# A nanobody against a Vibrio KTSC domain

The surface covered by this nanobody comprised a stretch of the target's β-strands and the side of a neighbouring helix. The target was a KTSC domain-containing protein from Vibrio, possibly just one domain of it.

Target sequence: MLHEFVSHGEKLKVTNAGWVNSARAVYVTFTGNDGWGVSITIPESKLSEFLDDPIAQYAFIWKAKRYLGMEEPSCNTQQ

Starting nanobody: QVQLQESGGGLVQAGGSLRLSCAASGTTSRIRGTGWYRQAPGKEREFVAAIRRGGSINYADSVKGRFTISRDNAKNTVYLQMNSLKPEDTAVYYCAVNLNDSDTGDDIMYWGQGTQVTVSS

A model of the two together, with the target as the first chain:
Amino acid sequence: MLHEFVSHGEKLKVTNAGWVNSARAVYVTFTGNDGWGVSITIPESKLSEFLDDPIAQYAFIWKAKRYLGMEEPSCNTQQ
Amino acid sequence: QVQLQESGGGLVQAGGSLRLSCAASGTTSRIRGTGWYRQAPGKEREFVAAIRRGGSINYADSVKGRFTISRDNAKNTVYLQMNSLKPEDTAVYYCAVNLNDSDTGDDIMYWGQGTQVTVSS
């Protein structure tokens, strides 16, 4: 695990994804309460940009919750 | 969306075999690849094996020659045959599918809940 942080009340994990499209990449992962998870894959060179962008982080959390069948992030956060 | 059903884990003695299954349902046409990752207690999740839509297959060095990944297109299911199991293979094994998000084109991994594999000596 490269990094773990909290964004908009949700824990996000950054882990190595290896080589994707001739560049090193990372997974940014949101995990739901029942153990299912969603990751976005981003180039390692763009990780600092993502970490400094709370709007992009919120958009990812919202999308991840939709993939997991969860509602809006503000109402039903982690227990 | 895509739904995953994992099965096939359990307890087995060293030297034994298990077969994991990952059945995908729902909107499966955008799945670019399916694979397994594993996580032992106190360790990071690591890549095990994957099969891409085009048929290319990759294995982690630690499982090469012992594990075989395969796909049954009629059942929309990917299998991981694990032979010559060692105690070091003990972990939660996660099925994961790779797809592009329809709205943004983002590279997404969708992770199953995981299935426990325990290899006793």

Numbering ran sequentially along each chain, without an antibody scheme. In the starting model, the binder's CDR3 and the adjoining Trp111 formed backbone hydrogen bonds with target Gly37, Ser39 and Thr41, while CDR3 side chains reached the target's helix at Lys63 and Tyr67.

All structures and binding effects here were computed, not measured. Each variant was built on and compared with the template, the best design up to that point. Every substitution lay in the binder's CDR3.

## Leu99→Phe/Asp103→Asn

Leu99 rested against target Tyr67, while Asp103 had no lasting partner. Changing both was predicted to be deleterious. The variant could not be placed reliably, and neither substitution could be blamed individually.

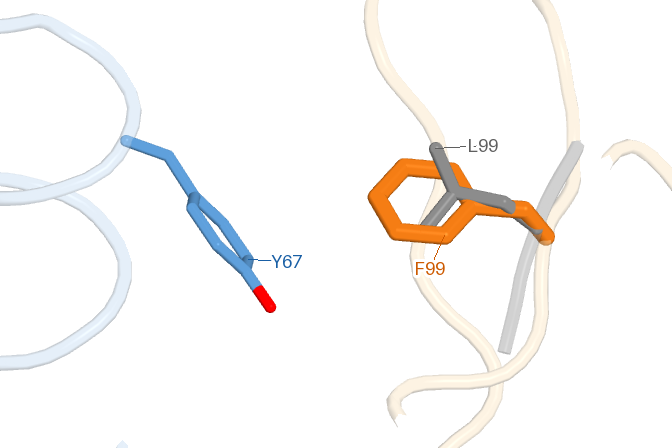
Leu99→Phe beside target Tyr67, with the old side chain gray, the new one orange and target residues blue. The close-ups each come from a single predicted structure, whose polar contacts are dashed; a bond that most other predictions lack is treated as absent in the text.

## Asp107→Ile

Asp107 lay against target Thr41, their backbones hydrogen bonded. Isoleucine here was predicted to be deleterious, leaving the binding mode uncertain. It has the same backbone groups, so the side chain presumably mattered too.

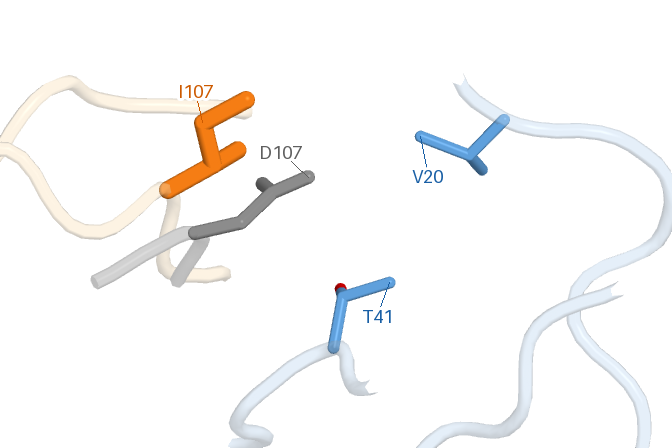
Asp107→Ile, overlaid on the template's pose, with target Val20 and Thr41.

## Asp101→Gly

Asp101 leaned on target Lys63, formed a salt bridge with it and hydrogen bonded to Tyr67. The prediction for glycine was deleterious, with no dependable pose. Removing the carboxylate probably released the loop from the helix.

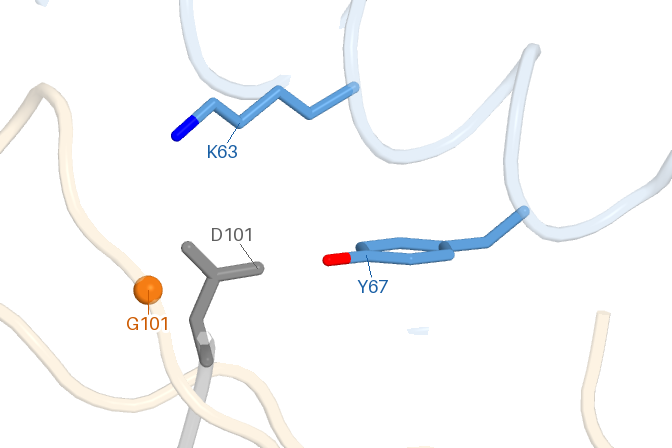
Asp101→Gly with target Lys63 and Tyr67.

## Met109→Ser

Met109 touched target Tyr27 and paired its backbone with Ser39. Serine was predicted to be strongly beneficial, and this variant became the template. The backbone bond survived while the Tyr27 contact disappeared. Perhaps a short polar side chain let the strands settle together more comfortably.

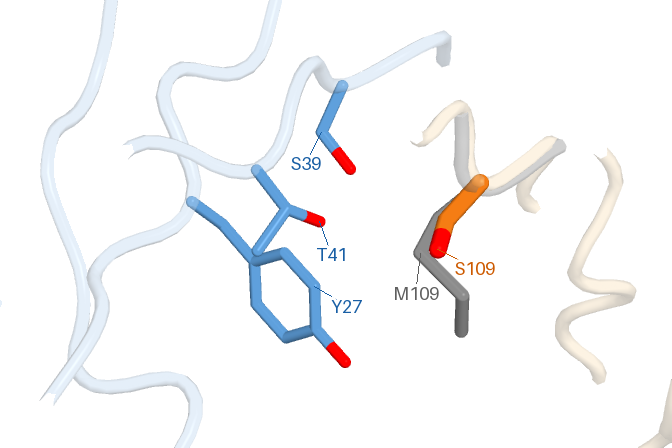
Met109→Ser with target Tyr27, Ser39 and Thr41.

## Ser109→Ala

The binder's Ser109 held target Ser39 through its backbone alone. Trimming it to alanine was predicted to be strongly deleterious, and no trustworthy complex emerged. Smallness therefore could not explain serine's advantage. Its hydroxyl may have supported the local conformation, though the contacts did not show how.

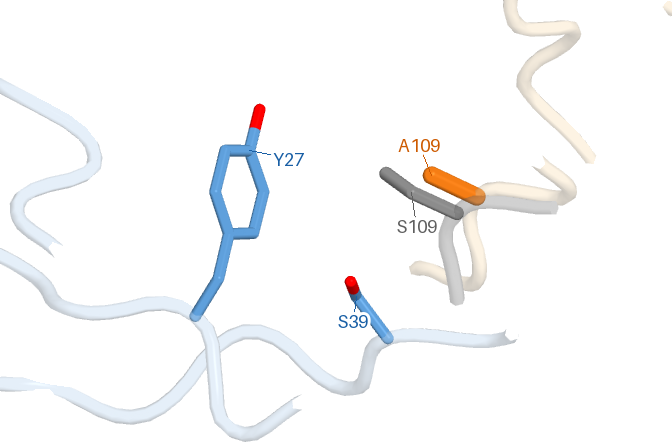
Ser109→Ala with target Tyr27 and Ser39.

## Asp103→Tyr/Ile108→Leu

In this template, Asp103 formed a salt bridge with target Lys63, and Ile108 nestled against Ile40 and Tyr67. Together, the substitutions were predicted to be highly deleterious. The pose became unreliable, which could have reflected the lost charge, the altered hydrophobic shape or both.

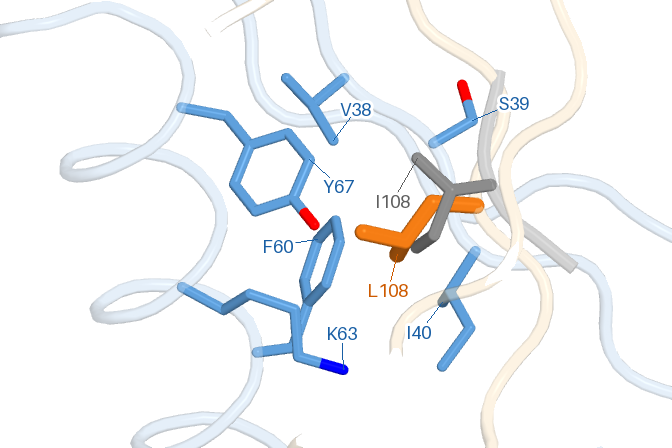
Ile108→Leu among target Val38, Ser39, Ile40, Phe60, Lys63 and Tyr67.

## Asp101→Glu

Glutamate lengthened the side chain that linked target Lys63 and Tyr67. A strongly deleterious effect was predicted, with no clear binding mode. Since the charge was preserved, the site apparently needed its carboxylate at aspartate's reach.

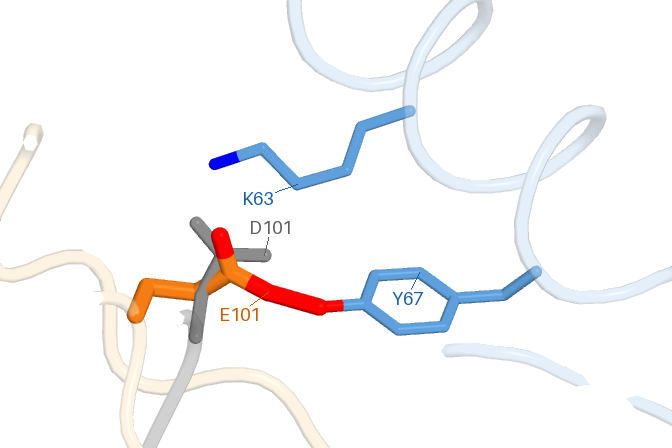
Asp101→Glu with target Lys63 and Tyr67.

## Leu99→Val

Here Leu99, which sat against target Tyr67, was shortened. Valine was predicted to be deleterious. It made no persistent target contact, and the binder also lost Asp103's bridge to Lys63 and Tyr110's contact with Trp36. Valine was probably too short to reach the ring and steady the loop.

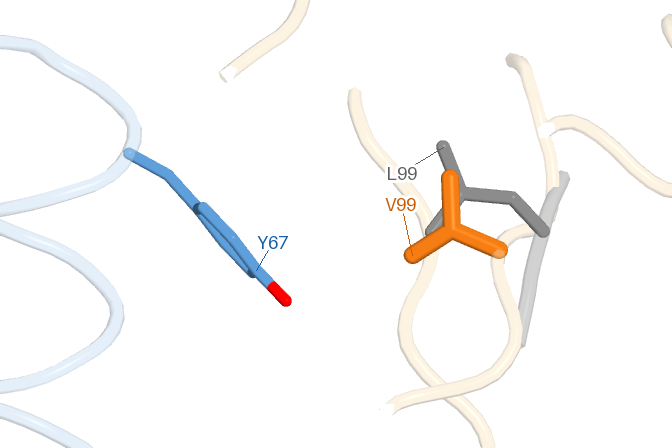
Leu99→Val beside target Tyr67.

## Asp107→Gly

This substitution removed the side chain from the residue paired with target Thr41. It was predicted to be severely deleterious, and the binder's position was left in doubt. Glycine may have loosened the strand; alongside isoleucine, it suggested that aspartate contributed more than its backbone.

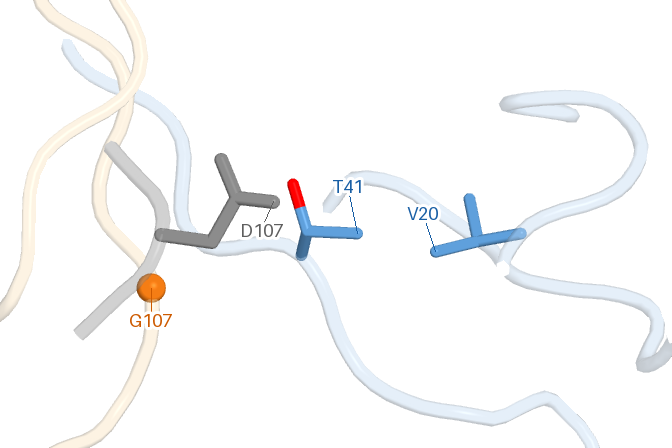
Asp107→Gly with target Val20 and Thr41.

## Asp103→Asn

Asparagine, now tried alone, neutralized the residue bridging to target Lys63. The predicted effect was deleterious. Asn103 found no stable partner, although binder Asp106 took up a bridge to Lys63 and Gln1 hydrogen bonded to the backbone of target Gly69. Those gains did not compensate, suggesting that the loop's negative charge was useful.

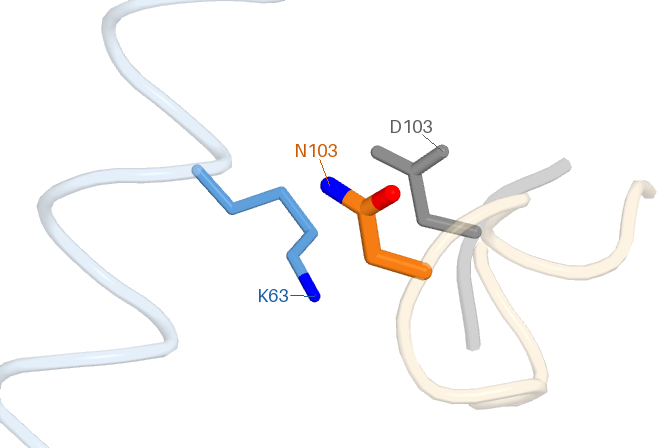
Asp103→Asn with target Lys63.

## Asn100→Arg/Thr104→Asp

Neither Asn100 nor Thr104 consistently touched the target. Replacing them was predicted to be beneficial, and both substitutions entered the template. Asp104 and Asp106 now formed salt bridges with target Lys63, while Asp103 gave up its own. Arg100 still lacked a steady partner. Better charge pairing was a plausible explanation, but neither substitution was tested alone.

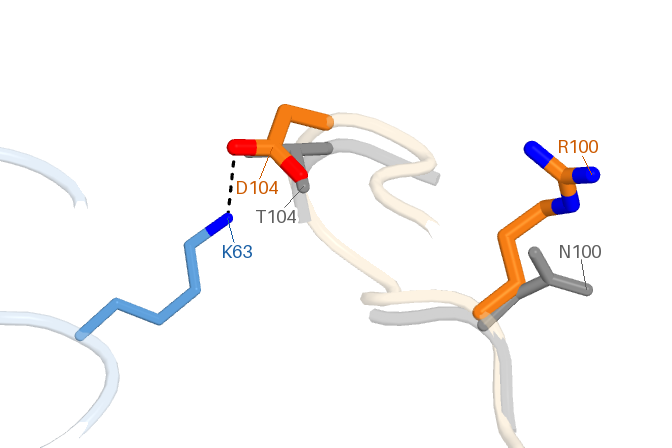
Asn100→Arg/Thr104→Asp with target Lys63.

## Leu99→Arg/Asp101→Leu

Both original residues contacted target Tyr67, and Asp101 also held Lys63. This pair was predicted to be strongly deleterious and yielded no credible pose. It removed an acid and added a base near a positively charged helix face, a likely mismatch, though the individual contributions were unresolved.

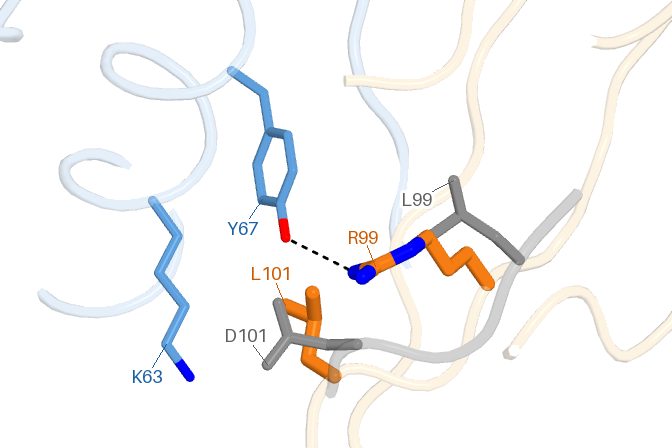
Leu99→Arg/Asp101→Leu with target Lys63 and Tyr67.

## Asp107→Glu/Ser109→Asp

These positions paired with the backbones of target Thr41 and Ser39, respectively. For the double substitution, the prediction was highly deleterious. Glu107 only grazed the strand, while Asp109 kept its backbone bond and, with binder Tyr37 and Ala50, met target Trp19. The Asp101–Lys63 bridge vanished, as did the Asp106–Ile40 and Trp111–Tyr27 contacts. The binder seemed to have shifted toward Trp19 at the expense of its established grip.

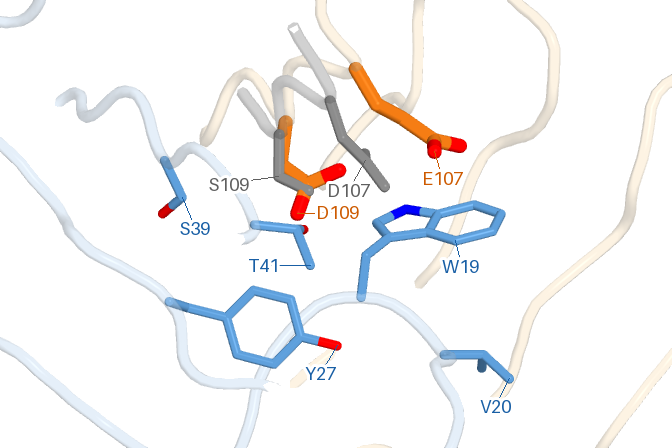
Asp107→Glu/Ser109→Asp with target Trp19, Val20, Tyr27, Ser39 and Thr41.

## Tyr110→Val

Tyr110 lay across target Trp36, Val38, Tyr67 and Leu68. Valine was predicted to be beneficial and was carried forward. It merely brushed Gly37 and Tyr67, so direct contacts did not explain the gain. Possibly its compact, β-branched side chain favored a strand conformation or relieved crowding.

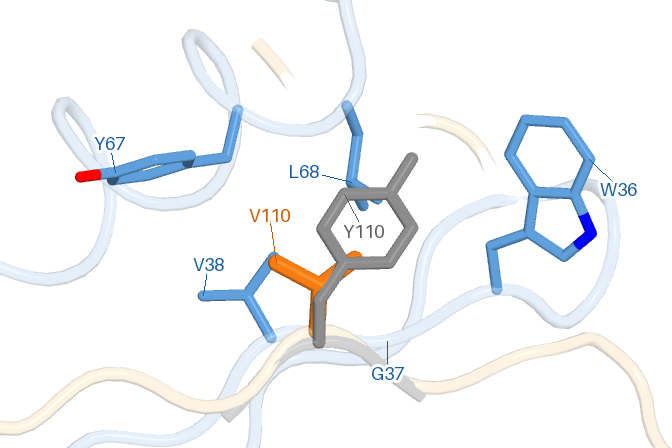
Tyr110→Val with target Trp36, Gly37, Val38, Tyr67 and Leu68.

## Asp101→Tyr

An aromatic ring replaced the aspartate engaging target Lys63 and Tyr67. Tyrosine was predicted to be strongly deleterious, and the complex was poorly defined. Bulky and uncharged, it presumably could not supply the short carboxylate that every replacement here had lacked.

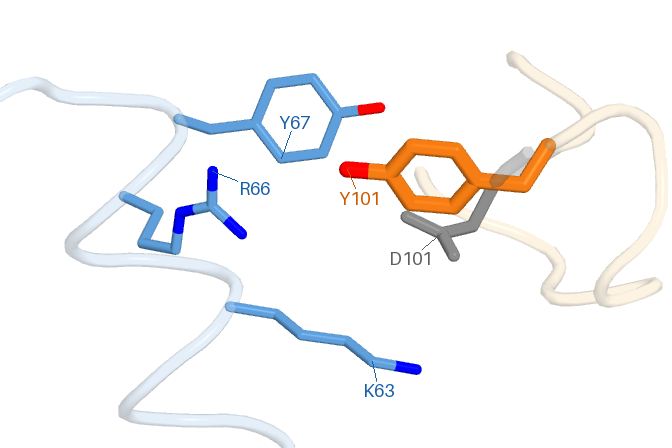
Asp101→Tyr with target Lys63, Arg66 and Tyr67.

## Val110→Glu

Val110 made only glancing contact with target Gly37 and Tyr67. Glutamate was predicted to be severely deleterious, with no convincing placement of the binder. A charge was probably costly in hydrophobic surroundings that had accommodated both tyrosine and valine.

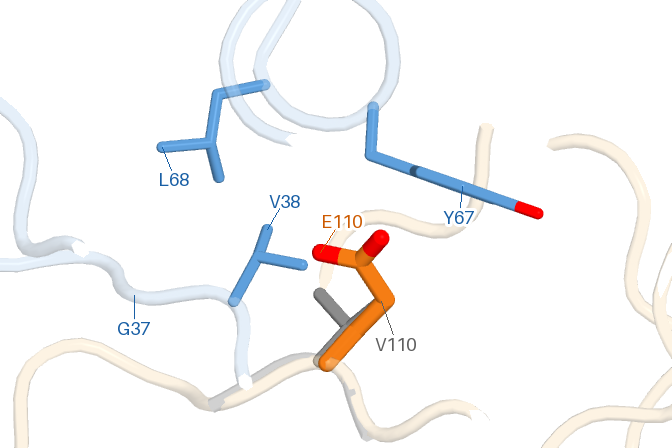
Val110→Glu, overlaid on the template's pose, with target Gly37, Val38, Tyr67 and Leu68.

## The resulting design

The best design carried Asn100→Arg/Thr104→Asp/Met109→Ser/Tyr110→Val. Its interface was modelled with confidence, and it was predicted to bind far better than the starting nanobody.

Final nanobody: QVQLQESGGGLVQAGGSLRLSCAASGTTSRIRGTGWYRQAPGKEREFVAAIRRGGSINYADSVKGRFTISRDNAKNTVYLQMNSLKPEDTAVYYCAVNLRDSDDGDDISVWGQGTQVTVSS

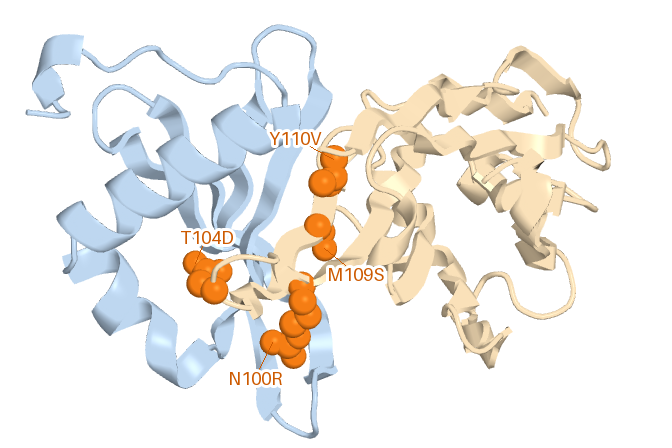
The final complex, with the target pale blue, the binder pale orange and the side chains that differ from the start as orange spheres.

## What the predictions favored

Along the target's strand, the predictions favored backbone pairing of binder Asp107, Ser109 and Trp111 with Thr41, Ser39 and Gly37. Aspartate was preferred at 107, serine at 109 and a compact hydrophobic residue at 110. The framework, never varied, completed this side: binder Trp111 and Tyr37 met target Tyr27, Glu44 met Met1, and Gln3 and Gln113 met Trp36.

At the helix, they favored aspartate specifically at binder position 101, holding target Lys63 and Tyr67. An acidic loop surrounded it, with Asp104 and Asp106 bridging to Lys63 and Asp103 finally to Arg66. Binder Leu99 and Ile108 supplied hydrophobic contact with Tyr67, the latter also with Ile40.

The predictions argued against replacing Asp101 or Asp107, neutralizing Asp103, shortening Leu99, removing the hydroxyl of Ser109 or placing an acid at 110. Extra contact area was not rewarded for its own sake: the modelled fit improved when the bulky side chains at 109 and 110 gave way to suitable smaller ones.